The surface of this target, a zinc finger DksA/TraR C4-type domain-containing protein from Microbacteriaceae, mixes acidic, basic and hydrophobic side chains. A binder has to cover the greasy parts while supplying partners for any charges it takes out of water. Ours has 72 residues and approaches the problem with two helices.

Target sequence: MRFSDARLEGFREQLLSQQRVTEQLMADLGSDIRLIVEARHDSNVDDEHDPEGATIAFERSQTDALLKQSTQRLGEISAALRRIDLGTFGTCVNCGQQIAVARLDARAYAATCIDCAR

Starting binder: VKKEAFTAIEALQDQLMYDMMRQIRRIKKKAKKAGGSSSKAKKKARKKIRKLKRIYFALQNILEKILKKLLN

Folding the sequences together gives this model.
């Protein structure tokens, strides 16, 4: 089933809103990395064992993982917006079947049907 | 039943991400209000954010395991 122009515009608005939110998270994570790096400068991070340095390394790892996750999410959102422009939104990119409407309502950036995600 | 559960878990994963982000922003805003450049307030905020991120990843790991089981 093809979506109406009004329904597609609803999905576009959802995706644009999610894009803005995700971009803000990435900016926040970028500032967190700068603060983590500056904390390393402010603390004595000699080659010896450093409990503050171990905490800083852990914080960096968490932040890097979130940046990777957010970057992937932005790519997925951008691809979904392109599918709206191309007229292919709602079609599984793997098998060509329609993606269930309930899945798109919950996750507008979904590129595959559940069967292909299996 | 399995497809509905799969969709619900995916929606929950997305909600957790946005909830974590809102909480991080709230923690930073509160720390700014409390002391501006105070290193004590900044250190307290960093500890809260680190714990929140840890909880987030722990929950996401559980949800990913459930999703993998639903794919089988």
């Amino acid at each position: 089933m093809r979506f109406s122009d009004a329904r597609l515009e609803g999905f576009r608005e959802q995706l644009l809103s999610q894009q803005r939110v995700t971009e803000q998270l990435m900016a926040d994570l970028g500032s967190d990395i700068r603060l983590i790096v500056e904390a390393r400068h402010d603390s004595n991070v000699d080659d010896e064992h450093d409990p503050e340095g171990a905490t800083i390394a852990f914080e960096r790892s968490q932040t890097d993982a979130l940046l990777k996750q957010s970057t992937q999410r932005l790519g997925e959102i951008s691809a979904a917006l392109r599918r709206i422009d191309l007229g292919t939104f709602g079609t599984c990119v793997n098998c060509g079947q329609q993606i269930a409407v309930a899945r798109l309502d919950a996750r507008a950036y979904a590129a595959t049907c559940i069967d292909c995600a299996r | 039943v399995k497809k509905e559960a799969f969709t619900a878990i995916e929606a929950l994963q997305d909600q957790l991400m946005y909830d974590m982000m809102r909480q991080i922003r709230r923690i930073k805003k509160k720390a700014k209000k409390a002391g501006g450049s105070s290193s004590k307030a900044k250190k307290k905020a960093r500890k809260k954010i680190r714990k929140l991120k840890r909880i987030y990843f722990a929950l996401q790991n559980i949800l990913e395991k459930i999703l993998k089981k639903l794919l089988n």

Every structure here, and every gain, loss or tie, is computed rather than measured. Each trial modifies the baseline, meaning the best design so far. Substitutions come in groups, so their individual effects must be inferred. Residues belong to the binder unless assigned to the target.

Trial 1 makes M17F in the first helix, and K53I and L71S in the second. M17 rests on target L25 and L71 on target R118, while K53 pairs with target D32, hydrogen-bonds to target T63 and lies against target Q62 and L66. For this combination, predicted binding is higher. F17 extends to target L66, Q69, S70 and R73, I53 keeps only the nonpolar contacts, and S71 still meets target R118. Broader packing may outweigh the lost salt bridge. All three substitutions enter the baseline.

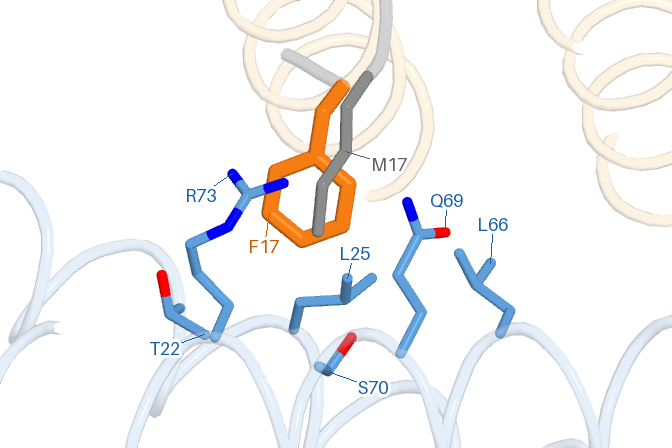
M17F beside target L25, L66, Q69, S70 and R73, with the old side chain gray, the new one orange and target residues blue. Each close-up shows one of several predicted models, with close polar atoms joined by dashes; some don't hold up in repeat predictions, and the text doesn't count them.

Trial 2 tries F6Y, R25K and F57Y. F6 contacts target I114, R25 hydrogen-bonds to target Q24, and F57 covers target Q62, A65 and L66. Carrying these, the binder forms a weaker predicted interaction than the baseline. Y6 adds target R118, but K25 loses the hydrogen bond, and Y57 gives up target A65 while bonding to the backbone of target L66. A hydroxyl may suit that largely nonpolar patch poorly.

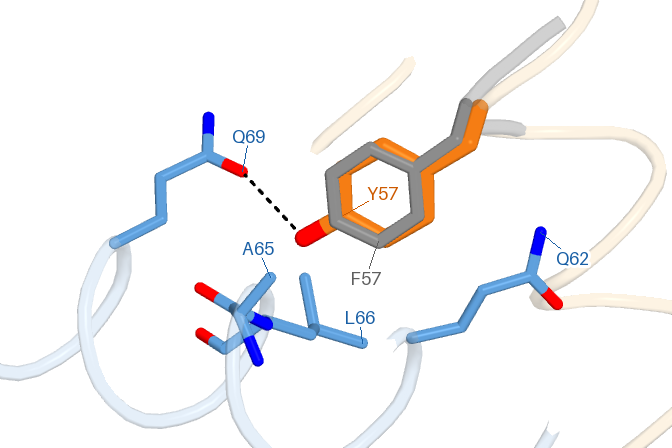
F57Y near target Q62, A65, L66 and Q69.

Trial 3 combines F6Y, E10L and F57T. Besides the two rings just described, this replaces a glutamate that forms salt bridges with target R103 and R107. Under these substitutions, computed affinity moves sharply downward. Y6 stays on target I114, but L10 cannot pair with the arginines, and T57 offers only a hydrogen bond to target Q62. Losing both charge pairing and aromatic cover probably explains the drop.

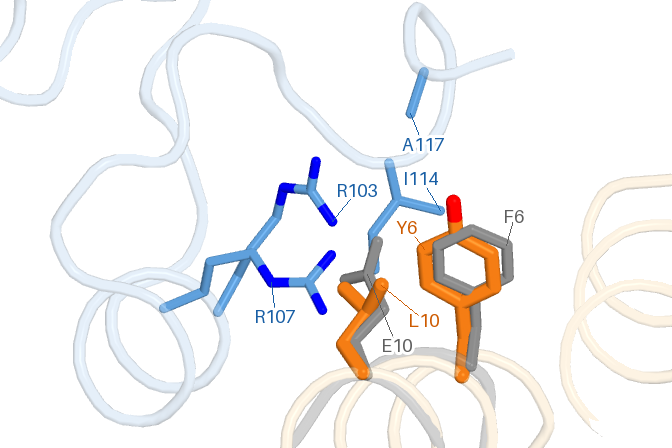
E10L and F6Y with target R103, R107 and I114.

Trial 4 introduces K3W, A11F and Y18V. K3 lies on target I114 and pairs with target D115, A11 grazes target A106, and Y18 contacts target Q18, V21 and T22. Adding these should make binding weaker. W3 reaches target R118 and F11 settles on target A106, yet the salt bridge is gone and V18 scarcely reaches the target. The new rings apparently do not repay those losses.

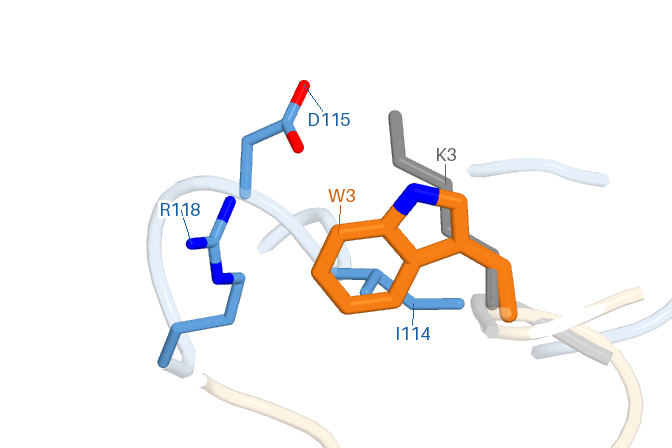
K3W beside target I114, D115 and R118.

Trial 5 pairs K3E with D14M. K3 is the partner of target D115, and D14 bridges target R73 and R107 while hydrogen-bonding to target Y109. For this pair, predicted binding is much lower. E3 puts negative charge next to target D115, and M14 trades the whole polar network for contact with target A106. Repulsion and abandoned arginines are both plausible causes.

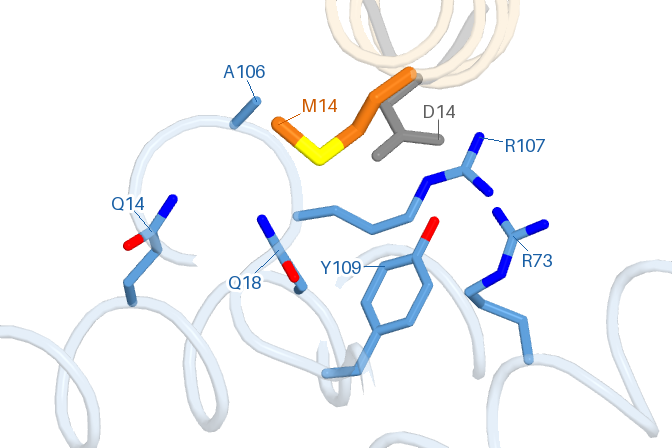
D14M among target R73, A106, R107 and Y109.

Trial 6 makes E10Q, M21F and R46D. E10 pairs with target R103 and R107, M21 spans target V21, T22 and L25, and R46 now only skims target I36 and A39. Carrying these, the binder roughly matches the baseline in the prediction. Q10 hydrogen-bonds to both arginines, suggesting that a neutral amide can stand in for the acid. F21 retains only target L25, and D46 sits near the like-charged target D32, with little net cost. The baseline stays.

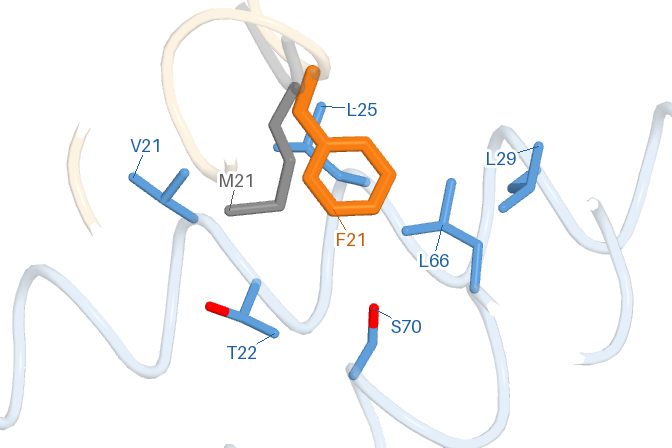
M21F near target V21, T22 and L25.

Trial 7 tests E10W and F57V, replacing the partner of target R103 and R107 and the ring over target Q62, A65 and L66. Under this pair, predicted affinity falls steeply. The model finds no reliable arrangement of the complex, so new contacts cannot be read. As in trial 3, position 10 loses its carboxylate and position 57 its ring, and their effects cannot be separated.

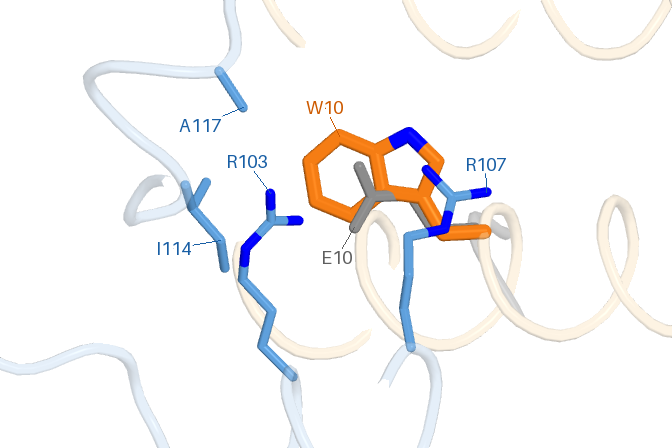
E10W with target R103 and R107.

Trial 8 brings E10A, F17I and K28E. E10 engages the target arginines, F17 stretches from target L25 to R73, and K28 pairs with target D32 and bonds to the backbone of target D28. Adding these should make binding far weaker. Again the placement is uncertain. Alanine has no way to pair with arginine, isoleucine has a shorter reach than phenylalanine, and E28 would face acidic neighbors, so any could contribute.

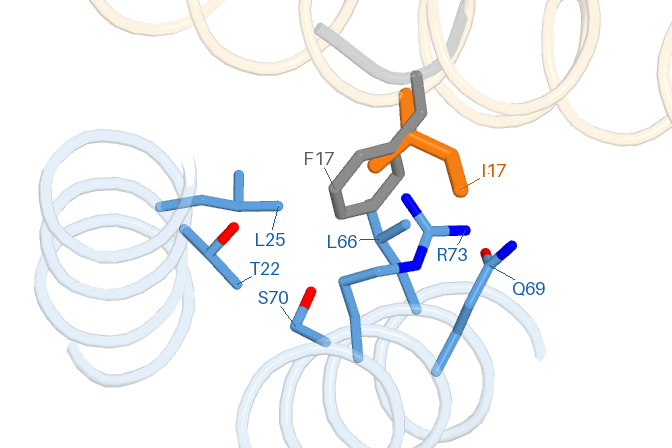
F17I, laid onto the earlier design's pose, with target L25, L66, Q69, S70 and R73.

Trial 9 uses F6Y, T7F and D14E. F6 sits on target I114, T7 brushes the surface around target A102, and D14 links target R73, R107 and Y109. For this set, predicted binding is about steady. Y6 keeps its contact, E14 preserves the polar network, and F7 lies against target A100, A102, R103 and I114. However, K3 loses its salt bridge and E10 its backbone hydrogen bond to target R107, so gains and losses may cancel. Nothing is carried forward.

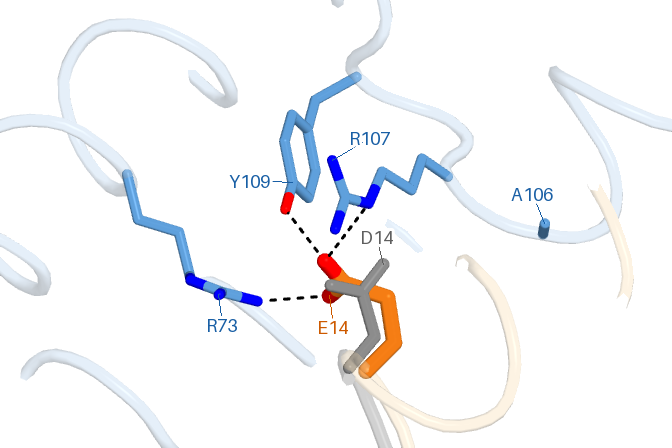
D14E among target R73, R107 and Y109.

Trial 10 makes R25H and R54Q. R25 bonds to target Q24, whereas R54 hardly meets target Q62. Carrying both, the binder is predicted to bind about as well as the baseline, which is retained. H25 stays against target Q24 and hydrogen-bonds to target D28, and Q54 finds target F58. Neither arginine appears indispensable.

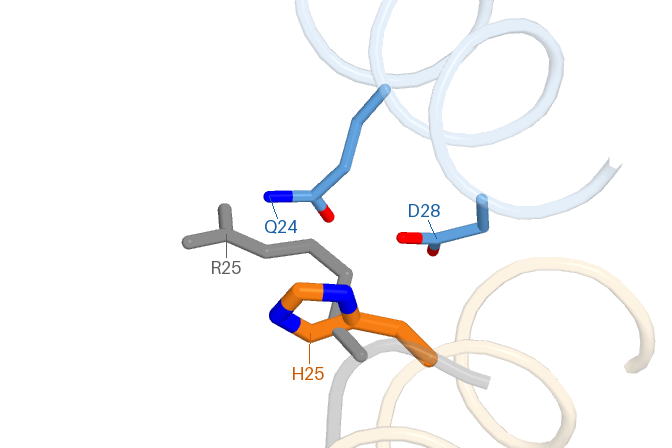
R25H beside target Q24 and D28.

Trial 11 combines F6P, Y18H and F57L. These rings contact, respectively, target I114, the target helix around V21, and the patch around target L66. Under these substitutions, computed affinity moves far downward, and no trustworthy complex emerges. Proline lacks the backbone NH that a helix uses, while histidine and leucine are smaller than the residues they replace. Both shape and coverage may suffer.

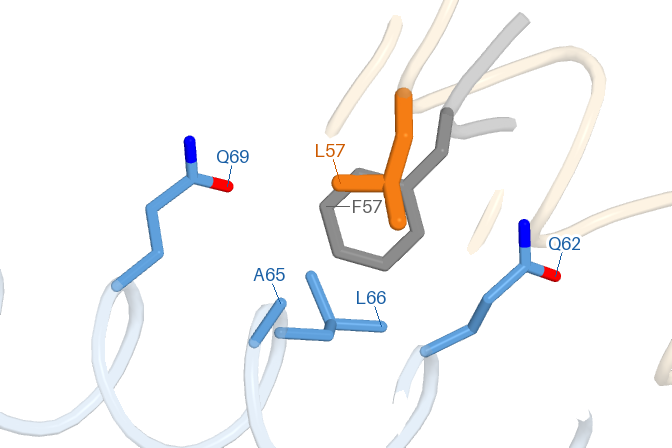
F57L near target Q62, A65 and L66.

Trial 12 introduces A11W, F17M and R46M. A11 is at the edge of contact with target A106, F17 covers target L25, L66, Q69, S70 and R73, and R46 skims target I36 and A39. Adding these should make binding tighter. W11 rests on target A106, M46 lies along target D32 and L35, and M17 keeps target Q69, S70 and R73. Nearby, Y18 gains hydrogen bonds to target Q18 and R73. Filling loosely occupied positions may help, and the return to methionine cautions against crediting F17 for trial 1. This becomes the baseline.

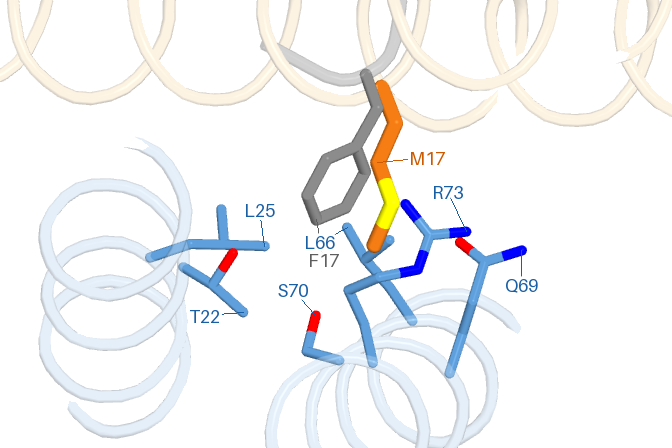
F17M with target L25, L66, Q69, S70 and R73.

Trial 13 tries W11I, Y18L and M46Y. W11 touches target A106, Y18 bonds to target Q18 and R73, and M46 meets target D32 and L35. For this set, predicted binding is lower. I11 still touches target A106, and Y46 adds target I36 and a hydrogen bond to target D32, but L18 makes almost no contact. As in trial 4, removing the tyrosine is a likely cost.

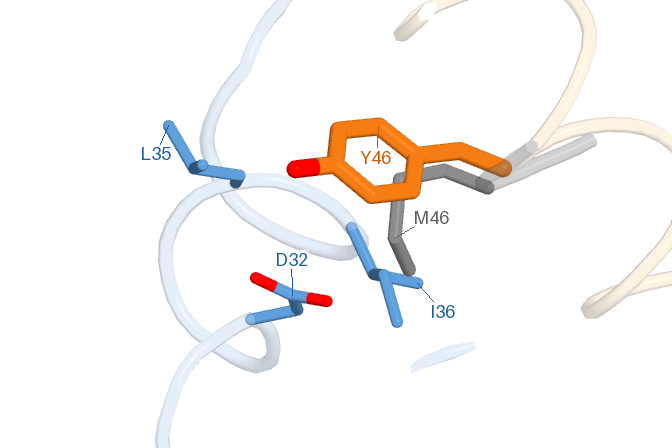
M46Y beside target D32, L35 and I36.

Trial 14 makes F6W, I53V and F57Y. F6 lies on target I114 and R118, while I53 and F57 share target Q62 and L66. Carrying these, the binder forms a weaker modelled interaction than the baseline. W6 keeps the same partners, but V53 no longer reaches target L66, and Y57 exchanges its packing for hydrogen bonds to target Q69 and the backbone of target L66. Those bonds seem a poor trade for covering the leucine.

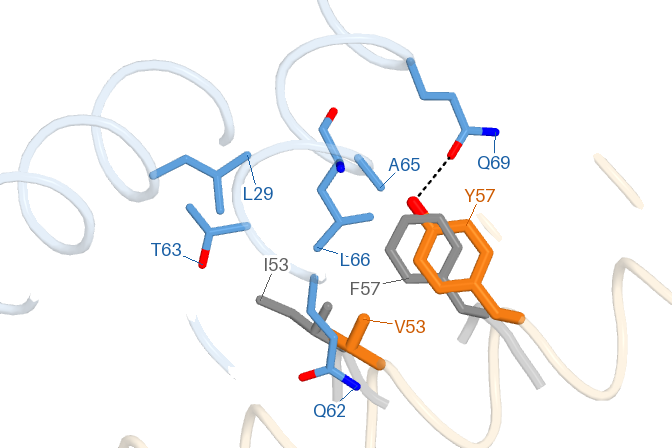
F57Y and I53V around target Q62, A65, L66 and Q69.

Trial 15 tests D14W, Y18W and K28T. D14 ties together target R73, R107 and Y109, Y18 bonds to target Q18 and R73, and K28 pairs with target D32. Under these substitutions, predicted affinity drops sharply. The complex is too uncertain to inspect, but removing so much polar pairing while adding two bulky rings could well disrupt it.

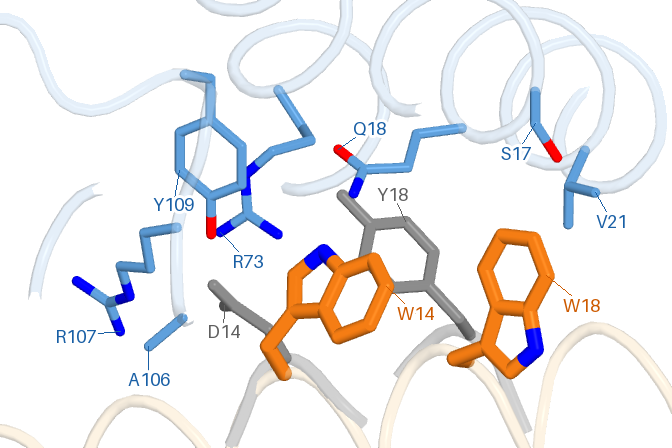
Y18W and D14W near target Q18, V21, R73, R107 and Y109.

Trial 16 brings Q13N, I49L and R54E, at positions that only brush target R107, D32 and Q62, respectively. Adding these should make binding much weaker. N13 has no stable contact, L49 and E54 remain marginal, and Y18 loses its hydrogen bonds. The contacts at the substituted positions do not explain a loss this large.

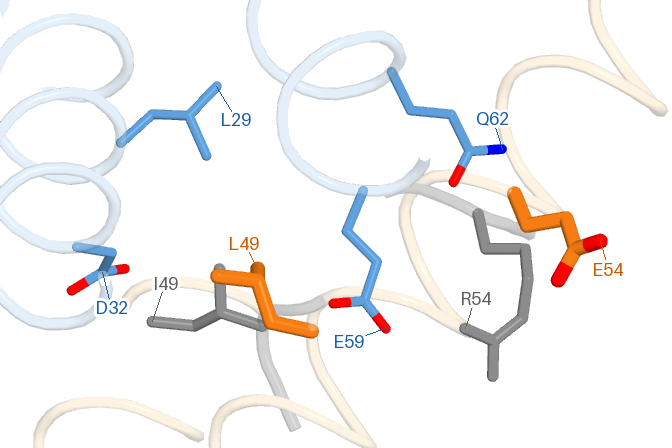
R54E and I49L with target D32, E59 and Q62.

Trial 17 makes R25Q and R50Q. R25 lies against target Q24, and R50 forms a salt bridge with target E59. For this pair, predicted binding is higher. Q25 keeps its contact, Q50 stays against target E59 and hydrogen-bonds to target T63, and Y18 regains target V21. Exposed salt bridges often contribute little, so a shorter neutral side chain may fit better, though neither substitution is tested alone. Both join the baseline.

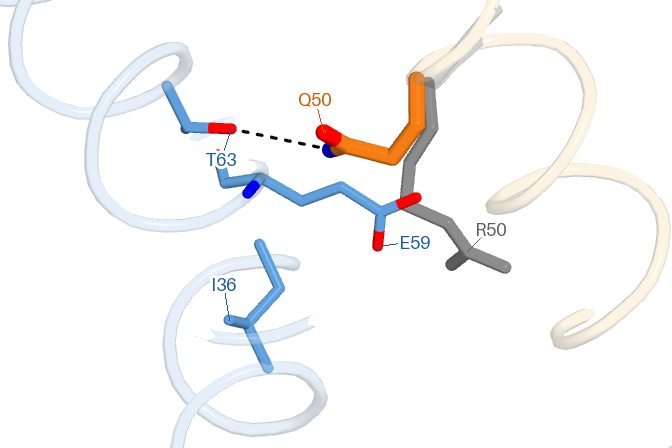
R50Q near target I36, E59 and T63.

Trial 18 combines D14E, M17F and Q60D. D14 holds target R73, R107 and Y109, M17 contacts target Q69 and R73, and Q60 has no lasting partner. Carrying these, the binder is predicted to interact more weakly than the baseline. E14 keeps the salt bridges, F17 swaps target Q69 for L25, and D60 hardly engages. Y18 loses its hydrogen bonds, as does the E10 link to the backbone of target R107. Substitutions accepted earlier may therefore disturb their neighbors in this setting.

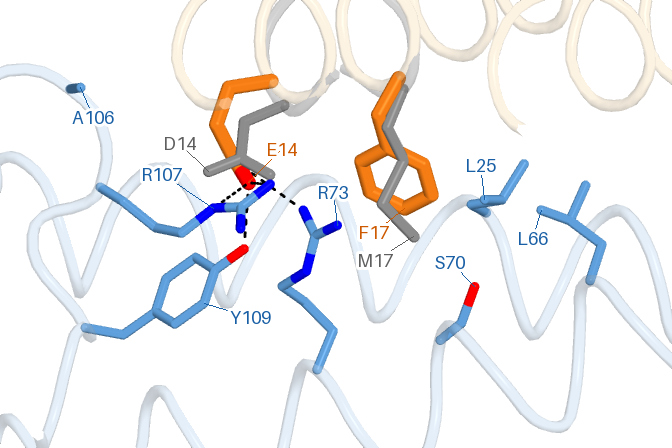
D14E and M17F with target L25, R73, R107 and Y109.

The best design is that of trial 17, which carries A11W, R25Q, R46M, R50Q, K53I and L71S. Its modelled interface is confident, and it is predicted to bind far better than the start.

Final binder: VKKEAFTAIEWLQDQLMYDMMRQIQRIKKKAKKAGGSSSKAKKKAMKKIQKLIRIYFALQNILEKILKKLSN

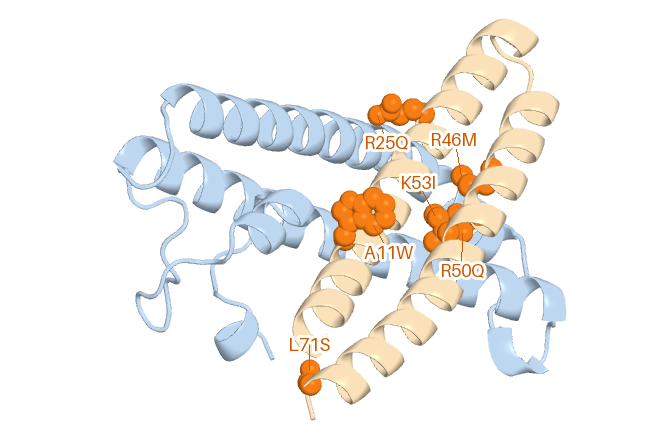
The whole final complex, with the target pale blue, the binder pale orange and side chains that differ from the start as orange spheres.

Against this target, the predictions favor polar partners for the arginines R73, R103 and R107. That means glutamate at binder position 10, where glutamine also appears tolerated, aspartate at 14, and tyrosine at 18 reaching target Q18 and R73. Lysines at 3 and 28 complement target D115 and D32.

They also favor nonpolar cover, with F57 and I53 over target L66, M21 on target L25, F6 on target I114, W11 on target A106 and M46 near target I36. Position 17 accepts methionine or phenylalanine depending on context, and glutamine suits 25 and 50. The substitutions to avoid, judging from these grouped predictions, are hydrophobic residues at 10 or 14, acids at 3 or 28, proline at 6, and departures from tyrosine at 18 or phenylalanine at 57.